A nanobody against a bacterial cyclase

The starting design was a 115-residue nanobody modelled against a cyclase from the Terrabacteria group, lying across a helix of the target and the loop that follows it.

Target sequence, possibly a single domain of the protein: MSYVVFRAKVADYDTWKQVFDEDATDRKSGGSEGGQLFRDASDPNLVFILFKWDLDKAREYGQSQHLQKKMQEAGVTEAPDIFFMEEVGQLSS

Starting nanobody: QVQLQESGGGLVQAGGSLRLSCAVSGILVSDYSMYWYRQAPGKQRELVAIILLKGKTYYADSAKGRFTISRDNTKNTVYLQMDNLKPEDTAVYYCNALLFYEFYWGQGTQVTVSS

In silico complex, binder last:
Amino acid sequence: MSYVVFRAKVADYDTWKQVFDEDATDRKSGGSEGGQLFRDASDPNLVFILFKWDLDKAREYGQSQHLQKKMQEAGVTEAPDIFFMEEVGQLSS
Amino acid sequence: QVQLQESGGGLVQAGGSLRLSCAVSGILVSDYSMYWYRQAPGKQRELVAIILLKGKTYYADSAKGRFTISRDNTKNTVYLQMDNLKPEDTAVYYCNALLFYEFYWGQGTQVTVSS
């Protein structure tokens, strides 16, 4: 099972969320199988996403001109963090 | 190669104005979000202003109402108009751009506001 973790700080959550939602069809076409979106409990402009995504497809999507353009609309305030991950276990507690 | 060169800093009295310029090469300012940051001595860099690809702007609370970010696509240049300057605005000001997942920074220009 492969996953992508995305972490970003944004200038305005609502602006970022609109751009993120507009990208949904393209993410699905790019191989995303969905995920979970989180906001930090103390900083509402810190977002975290856990995507289920084939890593080769995710790397290709991450280098696309489409995503580059969406990033220019999103209003991140720091360079985002991206991690390409393989699941190694599940925890019962 | 992306290069950003800030200019227009200097010494100004409180209440005064300055306009900073950021000459950009290697990318078109019309295609990228552009940013101004500042760093006061002993502090971390902090965001001042953003102009997004489609022209929407965002300002840090400390700059809101006093600073204006803009760009001139024909000169490939980004501006920060700073009005009603305060001693707390004393810092090195940096222009920067986000390309994919990295920020590209200029060398900075010093702004000093005397009381």
């Amino acid at each position: 099972m492969s996953y992508v973790v995305f972490r970003a700080k944004v200038a305005d959550y609502d602006t970022w969320k609109q751009v993120f939602d507009e990208d949904a069809t393209d993410r699905k076409s790019g191989g995303s199988e969905g995920g979970q979106l989180f906001r930090d409990a103390s900083d509402p402009n810190l977002v975290f996403i856990l995507f289920k995504w084939d890593l080769d497809k995710a790397r290709e999507y991450g280098q696309s001109q489409h995503l580059q353009k969406k990033m220019q609309e999103a209003g991140v305030t720091e360079a985002p963090d991206i991690f390409f991950m393989e699941e190694v276990g599940q925890l019962s507690s | 190669q992306v290069q950003l060169q800030e200019s227009g800093g200097g010494l100004v009295q409180a209440g005064g104005s300055l306009r900073l310029s950021c000459a950009v090469s290697g990318i078109l300012v019309s295609d990228y979000s552009m940013y101004w940051y500042r760093q006061a001595p002993g502090k971390q860099r902090e965001l001042v202003a953003i102009i997004l690809l489609k022209g929407k702007t965002y300002y840090a609370d400390s700059a809101k109402g006093r600073f204006t970010i803009s760009r001139d696509n024909t000169k490939n240049t980004v501006y920060l108009q700073m009005d009603n300057l305060k001693p707390e605005d004393t810092a090195v000001y940096y222009c920067n751009a986000l390309l994919f997942y990295e920020f590209y920074w200029g060398q900075g220009t010093q702004v000093t506001v005397s009381s």

Residues are numbered sequentially along each chain, not by an antibody scheme. All structures and mutational effects came from calculation, and none was measured by experiment.

The target's helical Gln72 lay at the centre, met by Tyr32 and Ser33 of the nanobody's CDR1, Leu53 of CDR2 and Leu98 of CDR3. Beside it, the binder's Lys54 formed a salt bridge with target Glu73. The binder's Tyr35 and Tyr37 hydrogen-bonded to the backbone of the target loop at Val76 and Thr77, while Phe100, Tyr101 and Phe103 of CDR3 covered neighbouring parts of the helix and loop. Each step mutated the best design so far and was judged against it.

The first step, Tyr101Asp in CDR3, was predicted to destabilize the complex. The tyrosine had hydrogen-bonded to the backbone of target Gly62 and rested against Gly62, Pro80 and Ile82. Aspartate only grazed the target's Met71, Ala79 and Ile82. A short, charged side chain probably could neither span this largely nonpolar patch nor repay the cost of shedding water there.

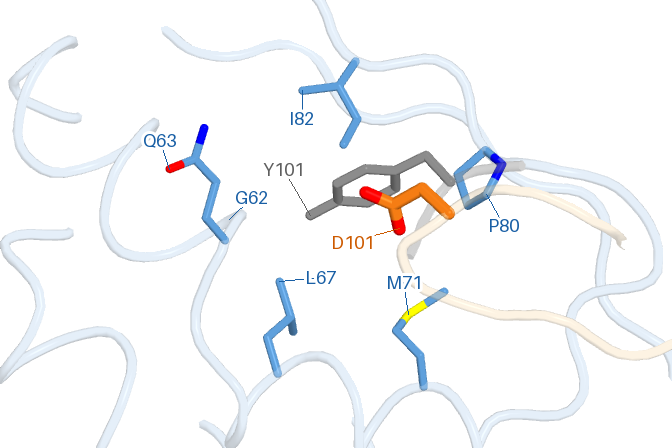
Tyr101Asp near target Gly62, Pro80 and Ile82, with the old side chain in gray, the new one in orange and target residues in blue. Only one of the repeated predictions is pictured each time, with dashes for its possible hydrogen bonds; a bond that most other predictions lack is treated as absent in the text.

Tyr32Arg in CDR1 and Leu99His in CDR3 were together predicted to stabilize the complex, and both were carried forward. Arginine leaned on target Gln72 as tyrosine had, and histidine, like leucine, hardly reached the target. Elsewhere, the binder's Tyr101 gained a hydrogen bond to target Gln68 and contact with Met71, while Phe100 lost its backbone bond to Gln68. The benefit may have been indirect and could not be assigned to either mutation.

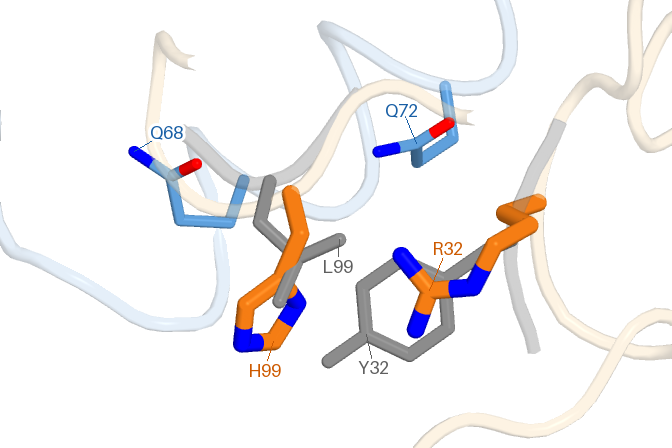
Tyr32Arg and Leu99His beside target Gln68 and Gln72.

Combining Arg32Glu with Leu53Ile in CDR2 was predicted to destabilize the complex strongly. Glutamate made new hydrogen bonds to target Gln68 and Gln72, but isoleucine lost the leucine's contact with Lys69 and its backbone-to-backbone bond with Gln72. Branching close to the main chain may have spoiled that fit, although the charge reversal could also have contributed.

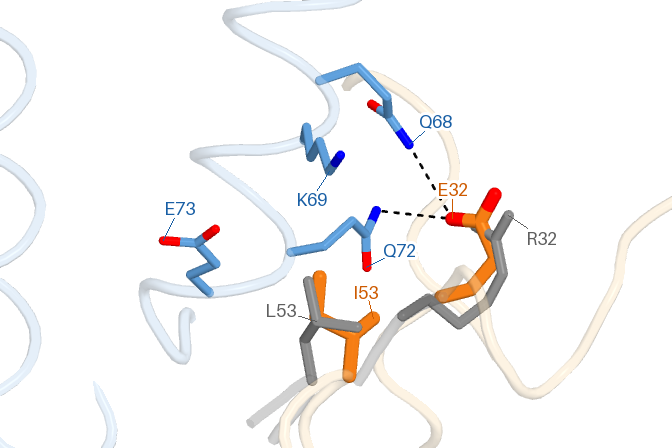
Leu53Ile and Arg32Glu with target Gln68, Lys69, Gln72 and Glu73.

Arg32Tyr and Ser33Ala, both in CDR1, left the predicted stability essentially unchanged and were not retained. The restored tyrosine lay against target Gln72 and hydrogen-bonded to Gln68. Alanine gave up the serine hydroxyl's bond to the Gln72 backbone but kept its own main-chain bond to that residue, suggesting that the hydroxyl was dispensable.

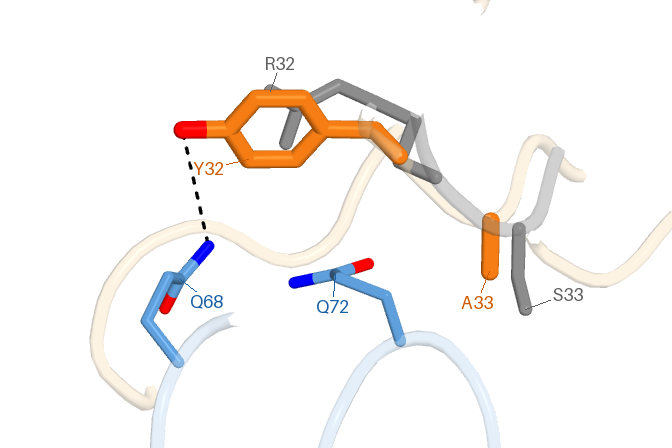
Ser33Ala and Arg32Tyr next to target Gln68 and Gln72.

Next came Leu53Lys with Phe103Val, a pair predicted to destabilize the complex severely. No reliable binding pose emerged, so the new contacts could not be read. The leucine had rested on target Lys69, Gln72 and Glu73, and the phenylalanine had covered the target loop from Val76 to Ala79. Placing a positive charge near Lys69 and shrinking the cover over the loop were both plausible causes.

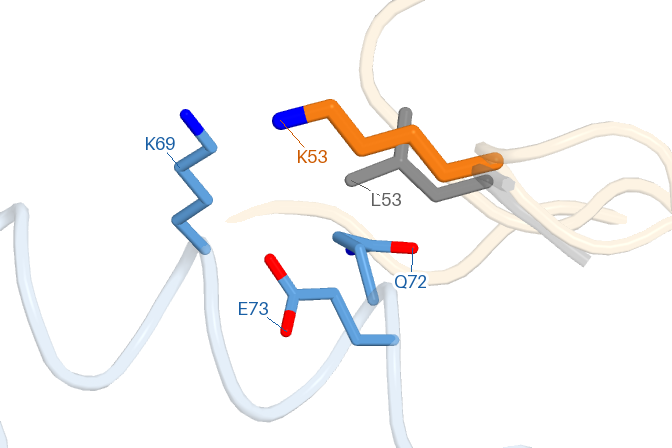
Leu53Lys, laid onto the earlier design's pose, near target Lys69, Gln72 and Glu73.

For Tyr101Phe and Phe103Trp in CDR3, the prediction was a large destabilization. Phenylalanine 101 stayed on much the same patch but, lacking a hydroxyl, lost the hydrogen bonds to target Gly62 and Gln68. Tryptophan 103 no longer touched target Val76, and the salt bridge from binder Lys54 to Glu73 also disappeared. Aromatic character alone was evidently not enough at one or both positions.

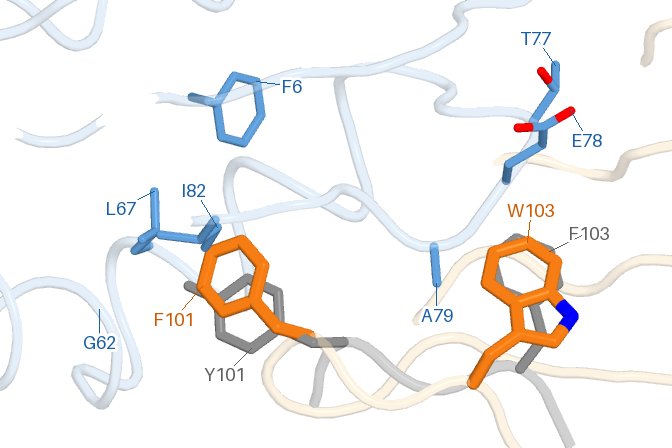
Tyr101Phe and Phe103Trp among target Gly62, Leu67, Thr77, Glu78, Ala79 and Ile82.

His99Ile with Phe100Trp had no clear effect on predicted stability, and the pair was set aside. Isoleucine made no lasting contact, while tryptophan extended beyond target Gln68 to Gln63, Ser64 and Gln65. That wider coverage may have been offset by losses nearby, as the binder's Tyr101 gave up its bond to Gln68 and its contact with Pro80.

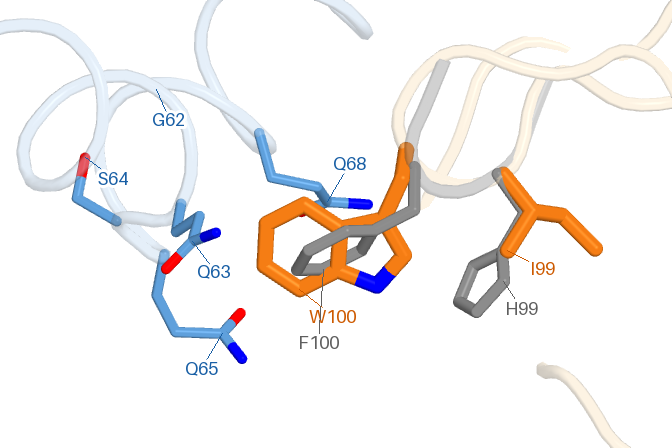
Phe100Trp and His99Ile, with target Gly62, Gln63, Ser64, Gln65 and Gln68.

The CDR2 mutations Leu52Ser and Lys54Gln were predicted to destabilize the complex greatly, leaving no dependable pose. Leucine had only brushed target Thr15, Glu73 and Gly75, whereas lysine had lain against Glu73 and paired with its charge. Neutral glutamine could not form that salt bridge, but the leucine may also have helped to shape CDR2.

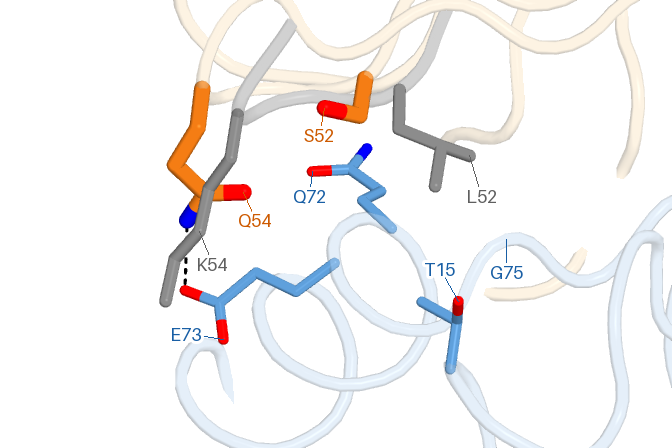
Lys54Gln and Leu52Ser near target Thr15, Gln72, Glu73 and Gly75.

Tyr58Ile in CDR2 and Phe100Asn in CDR3 were jointly predicted to stabilize the complex, and they entered the best design so far. Isoleucine kept the contact with target Ala11 but lost the tyrosine's contact with Asp12 and hydrogen bond to Thr15. Asparagine barely met target Gln68, on which phenylalanine had rested. The binder's Leu52 settled against Glu73, but the contacts did not otherwise explain the gain.

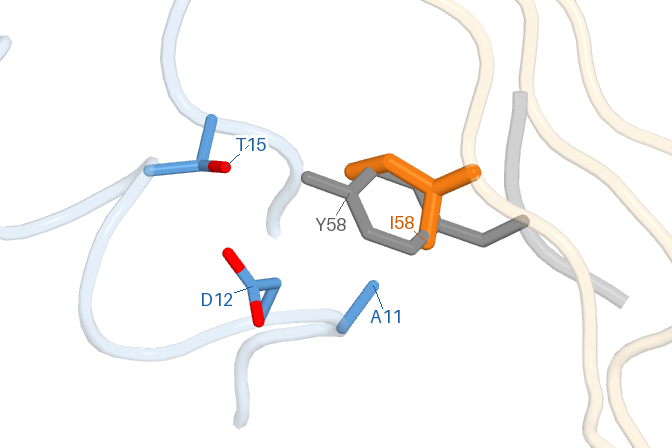
Tyr58Ile beside target Ala11, Asp12 and Thr15.

A large predicted destabilization followed Leu52Thr and Phe103Gln. Threonine only skimmed target Glu73, where leucine had been seated. Glutamine hydrogen-bonded to the backbone of target Thr77 and still touched Glu78, but left Val76 and Ala79. The new polar bond apparently could not replace the nonpolar contacts surrendered by the pair.

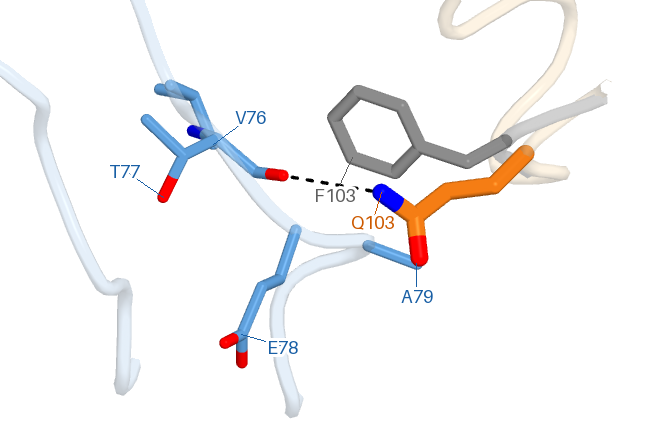
Phe103Gln against the target loop of Val76, Thr77, Glu78 and Ala79.

Leu53Ala with Phe103Arg was also predicted to destabilize the complex markedly. Alanine preserved the backbone bond to target Gln72 but no longer reached Lys69. Arginine bonded to the backbone of target Val76 and Thr77 and lay against Glu78 without forming a salt bridge, losing the ring's packing on Val76 and Ala79. Again, added hydrogen bonds seemed a poor exchange for close nonpolar fit.

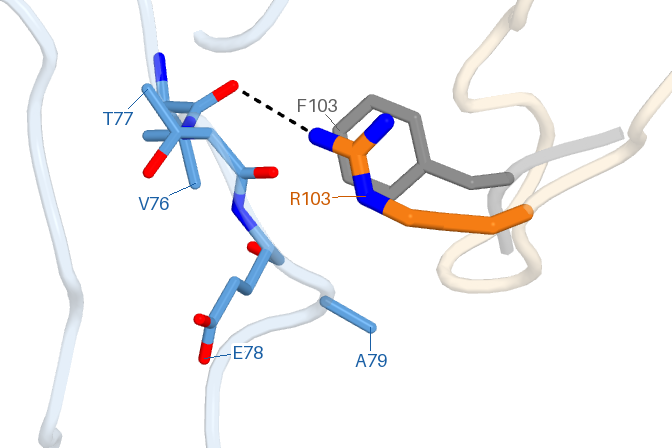
Phe103Arg with target Val76, Thr77, Glu78 and Ala79.

Lys54Asp in CDR2 and Leu98Glu in CDR3 were predicted to be strongly destabilizing, and no trustworthy pose was found. Aspartate put a negative charge where lysine had paired with target Glu73. Glutamate replaced a leucine that had rested on target Gln72, close to the nonpolar Met71 and Val76. Repulsion at the first site or burial of a charge at the second could account for the result.

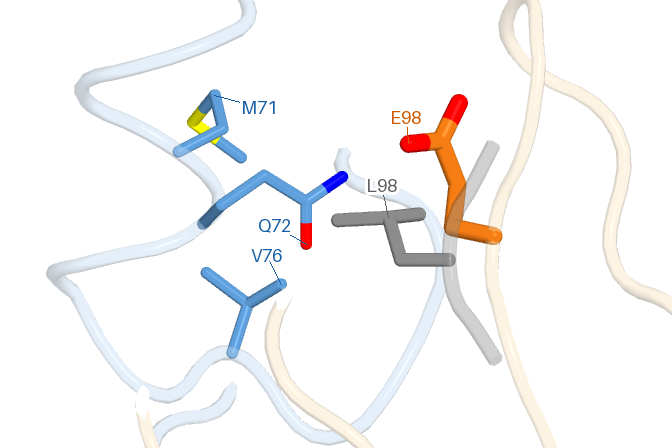
Leu98Glu, laid onto the earlier design's pose, near target Met71, Gln72 and Val76.

Ser33Asn together with Leu52Met was predicted to destabilize the complex. Asparagine bonded to the backbone of target Glu73, where serine had engaged Gln72, and methionine shifted from Glu73 to Thr15. The binder's Lys54 gained a salt bridge to target Glu22, but Leu53 lost its hold on Lys69 and Gln72, including the backbone bond. The larger side chains may have pushed CDR2 out of place.

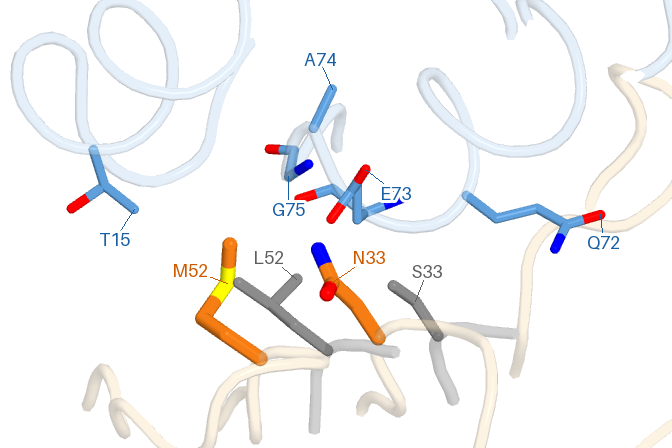
Ser33Asn and Leu52Met with target Thr15, Gln72, Glu73, Ala74 and Gly75.

Introducing Tyr35Trp in CDR1 along with Ile58Tyr was predicted to destabilize the complex substantially. Tryptophan kept the tyrosine's backbone bond and packing at target Val76, and tyrosine 58 recovered its contacts with target Asp12 and Thr15. However, the binder's Phe103 lost Val76 and Leu52 lost Glu73. Crowding by the indole was one possible cause, though the reversion at 58 may have shared the cost.

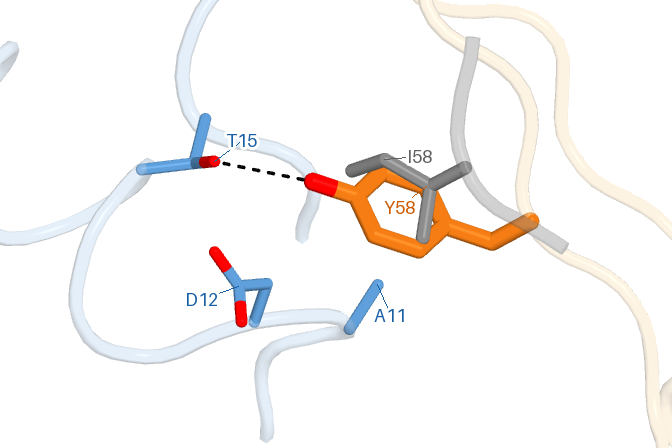
Ile58Tyr beside target Ala11, Asp12 and Thr15.

Ser33Ala and Leu98Phe were predicted to stabilize the complex, and both were kept. Each new residue retained a main-chain bond to target Gln72. Whereas leucine had packed against Gln72, the phenyl ring reached the target's Met71, Val76 and Pro80. Filling this hydrophobic patch was the likelier source of the gain, since Ser33Ala had earlier been part of a neutral pair, but neither mutation was tested alone.

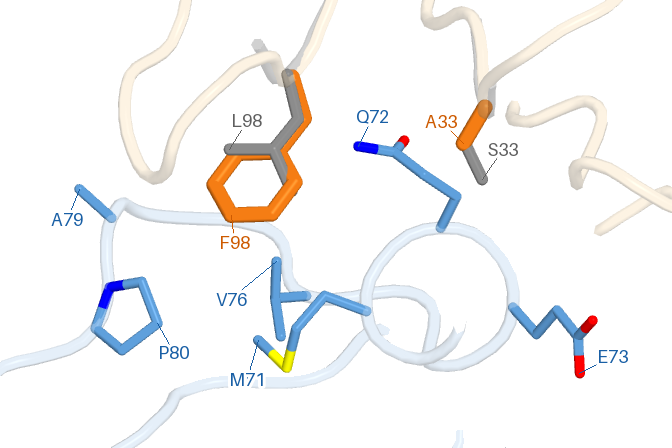
Leu98Phe and Ser33Ala with target Met71, Gln72, Val76 and Pro80.

His99Ile, made on its own, was predicted to stabilize the complex and was retained. Histidine had scarcely touched target Gln72, and isoleucine made no persistent contact. Around it, the binder's Ala33 came to rest on Gln72, and Tyr101 shifted from target Gln68 and Met71 to Pro80 and Ile82. The effect was therefore probably indirect, perhaps through the conformation of CDR3.

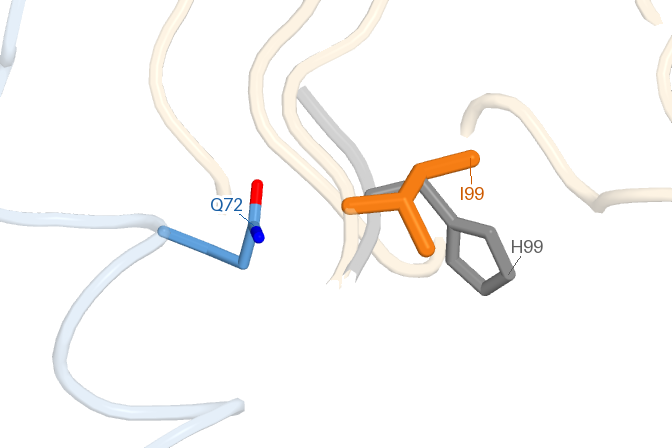
His99Ile near target Gln72.

The best design overall carried Tyr32Arg, Ser33Ala, Tyr58Ile, Leu98Phe, Leu99Ile and Phe100Asn. It was predicted to form a far more stable complex than the starting nanobody, with a confidently modelled interface.

Final nanobody: QVQLQESGGGLVQAGGSLRLSCAVSGILVSDRAMYWYRQAPGKQRELVAIILLKGKTIYADSAKGRFTISRDNTKNTVYLQMDNLKPEDTAVYYCNAFINYEFYWGQGTQVTVSS

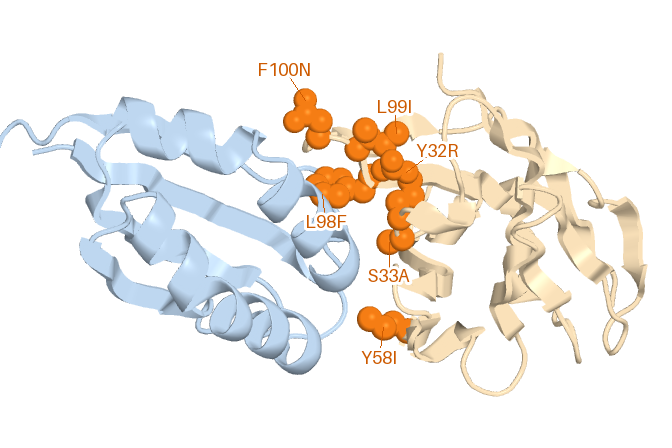
The whole final complex, with the target in pale blue, the binder in pale orange and side chains that differ from the start as orange spheres.

For this target, the predictions favored main-chain hydrogen bonds to Gln72 from binder positions 33, 53 and 98, surrounded by well-fitted nonpolar side chains. These were phenylalanine at 98 for the target's Met71, Val76 and Pro80, phenylalanine at 103 for the Val76 to Ala79 loop, and leucines at 52 and 53 along the helix. They also favored tyrosine at 101, whose ring covered target Pro80 and Ile82 while it bonded to the Gly62 backbone. The binder's Tyr35 and Tyr37 held the backbone of the target loop, and Lys54 remained against Glu73, although without a salt bridge in the final model.

The preferred designs had a small residue at binder position 33, isoleucine at 58 and at the outlying 99, and asparagine at 100, which ultimately hydrogen-bonded to target Gln63 and Gln68. The predictions disfavored aspartate at 101 and every variant that replaced binder residue 35, 52, 53, 54 or 103, or put an acid at 32 or 98, although these latter changes were tested only in pairs. Extra hydrogen bonds were generally not favored when they came at the expense of snug packing.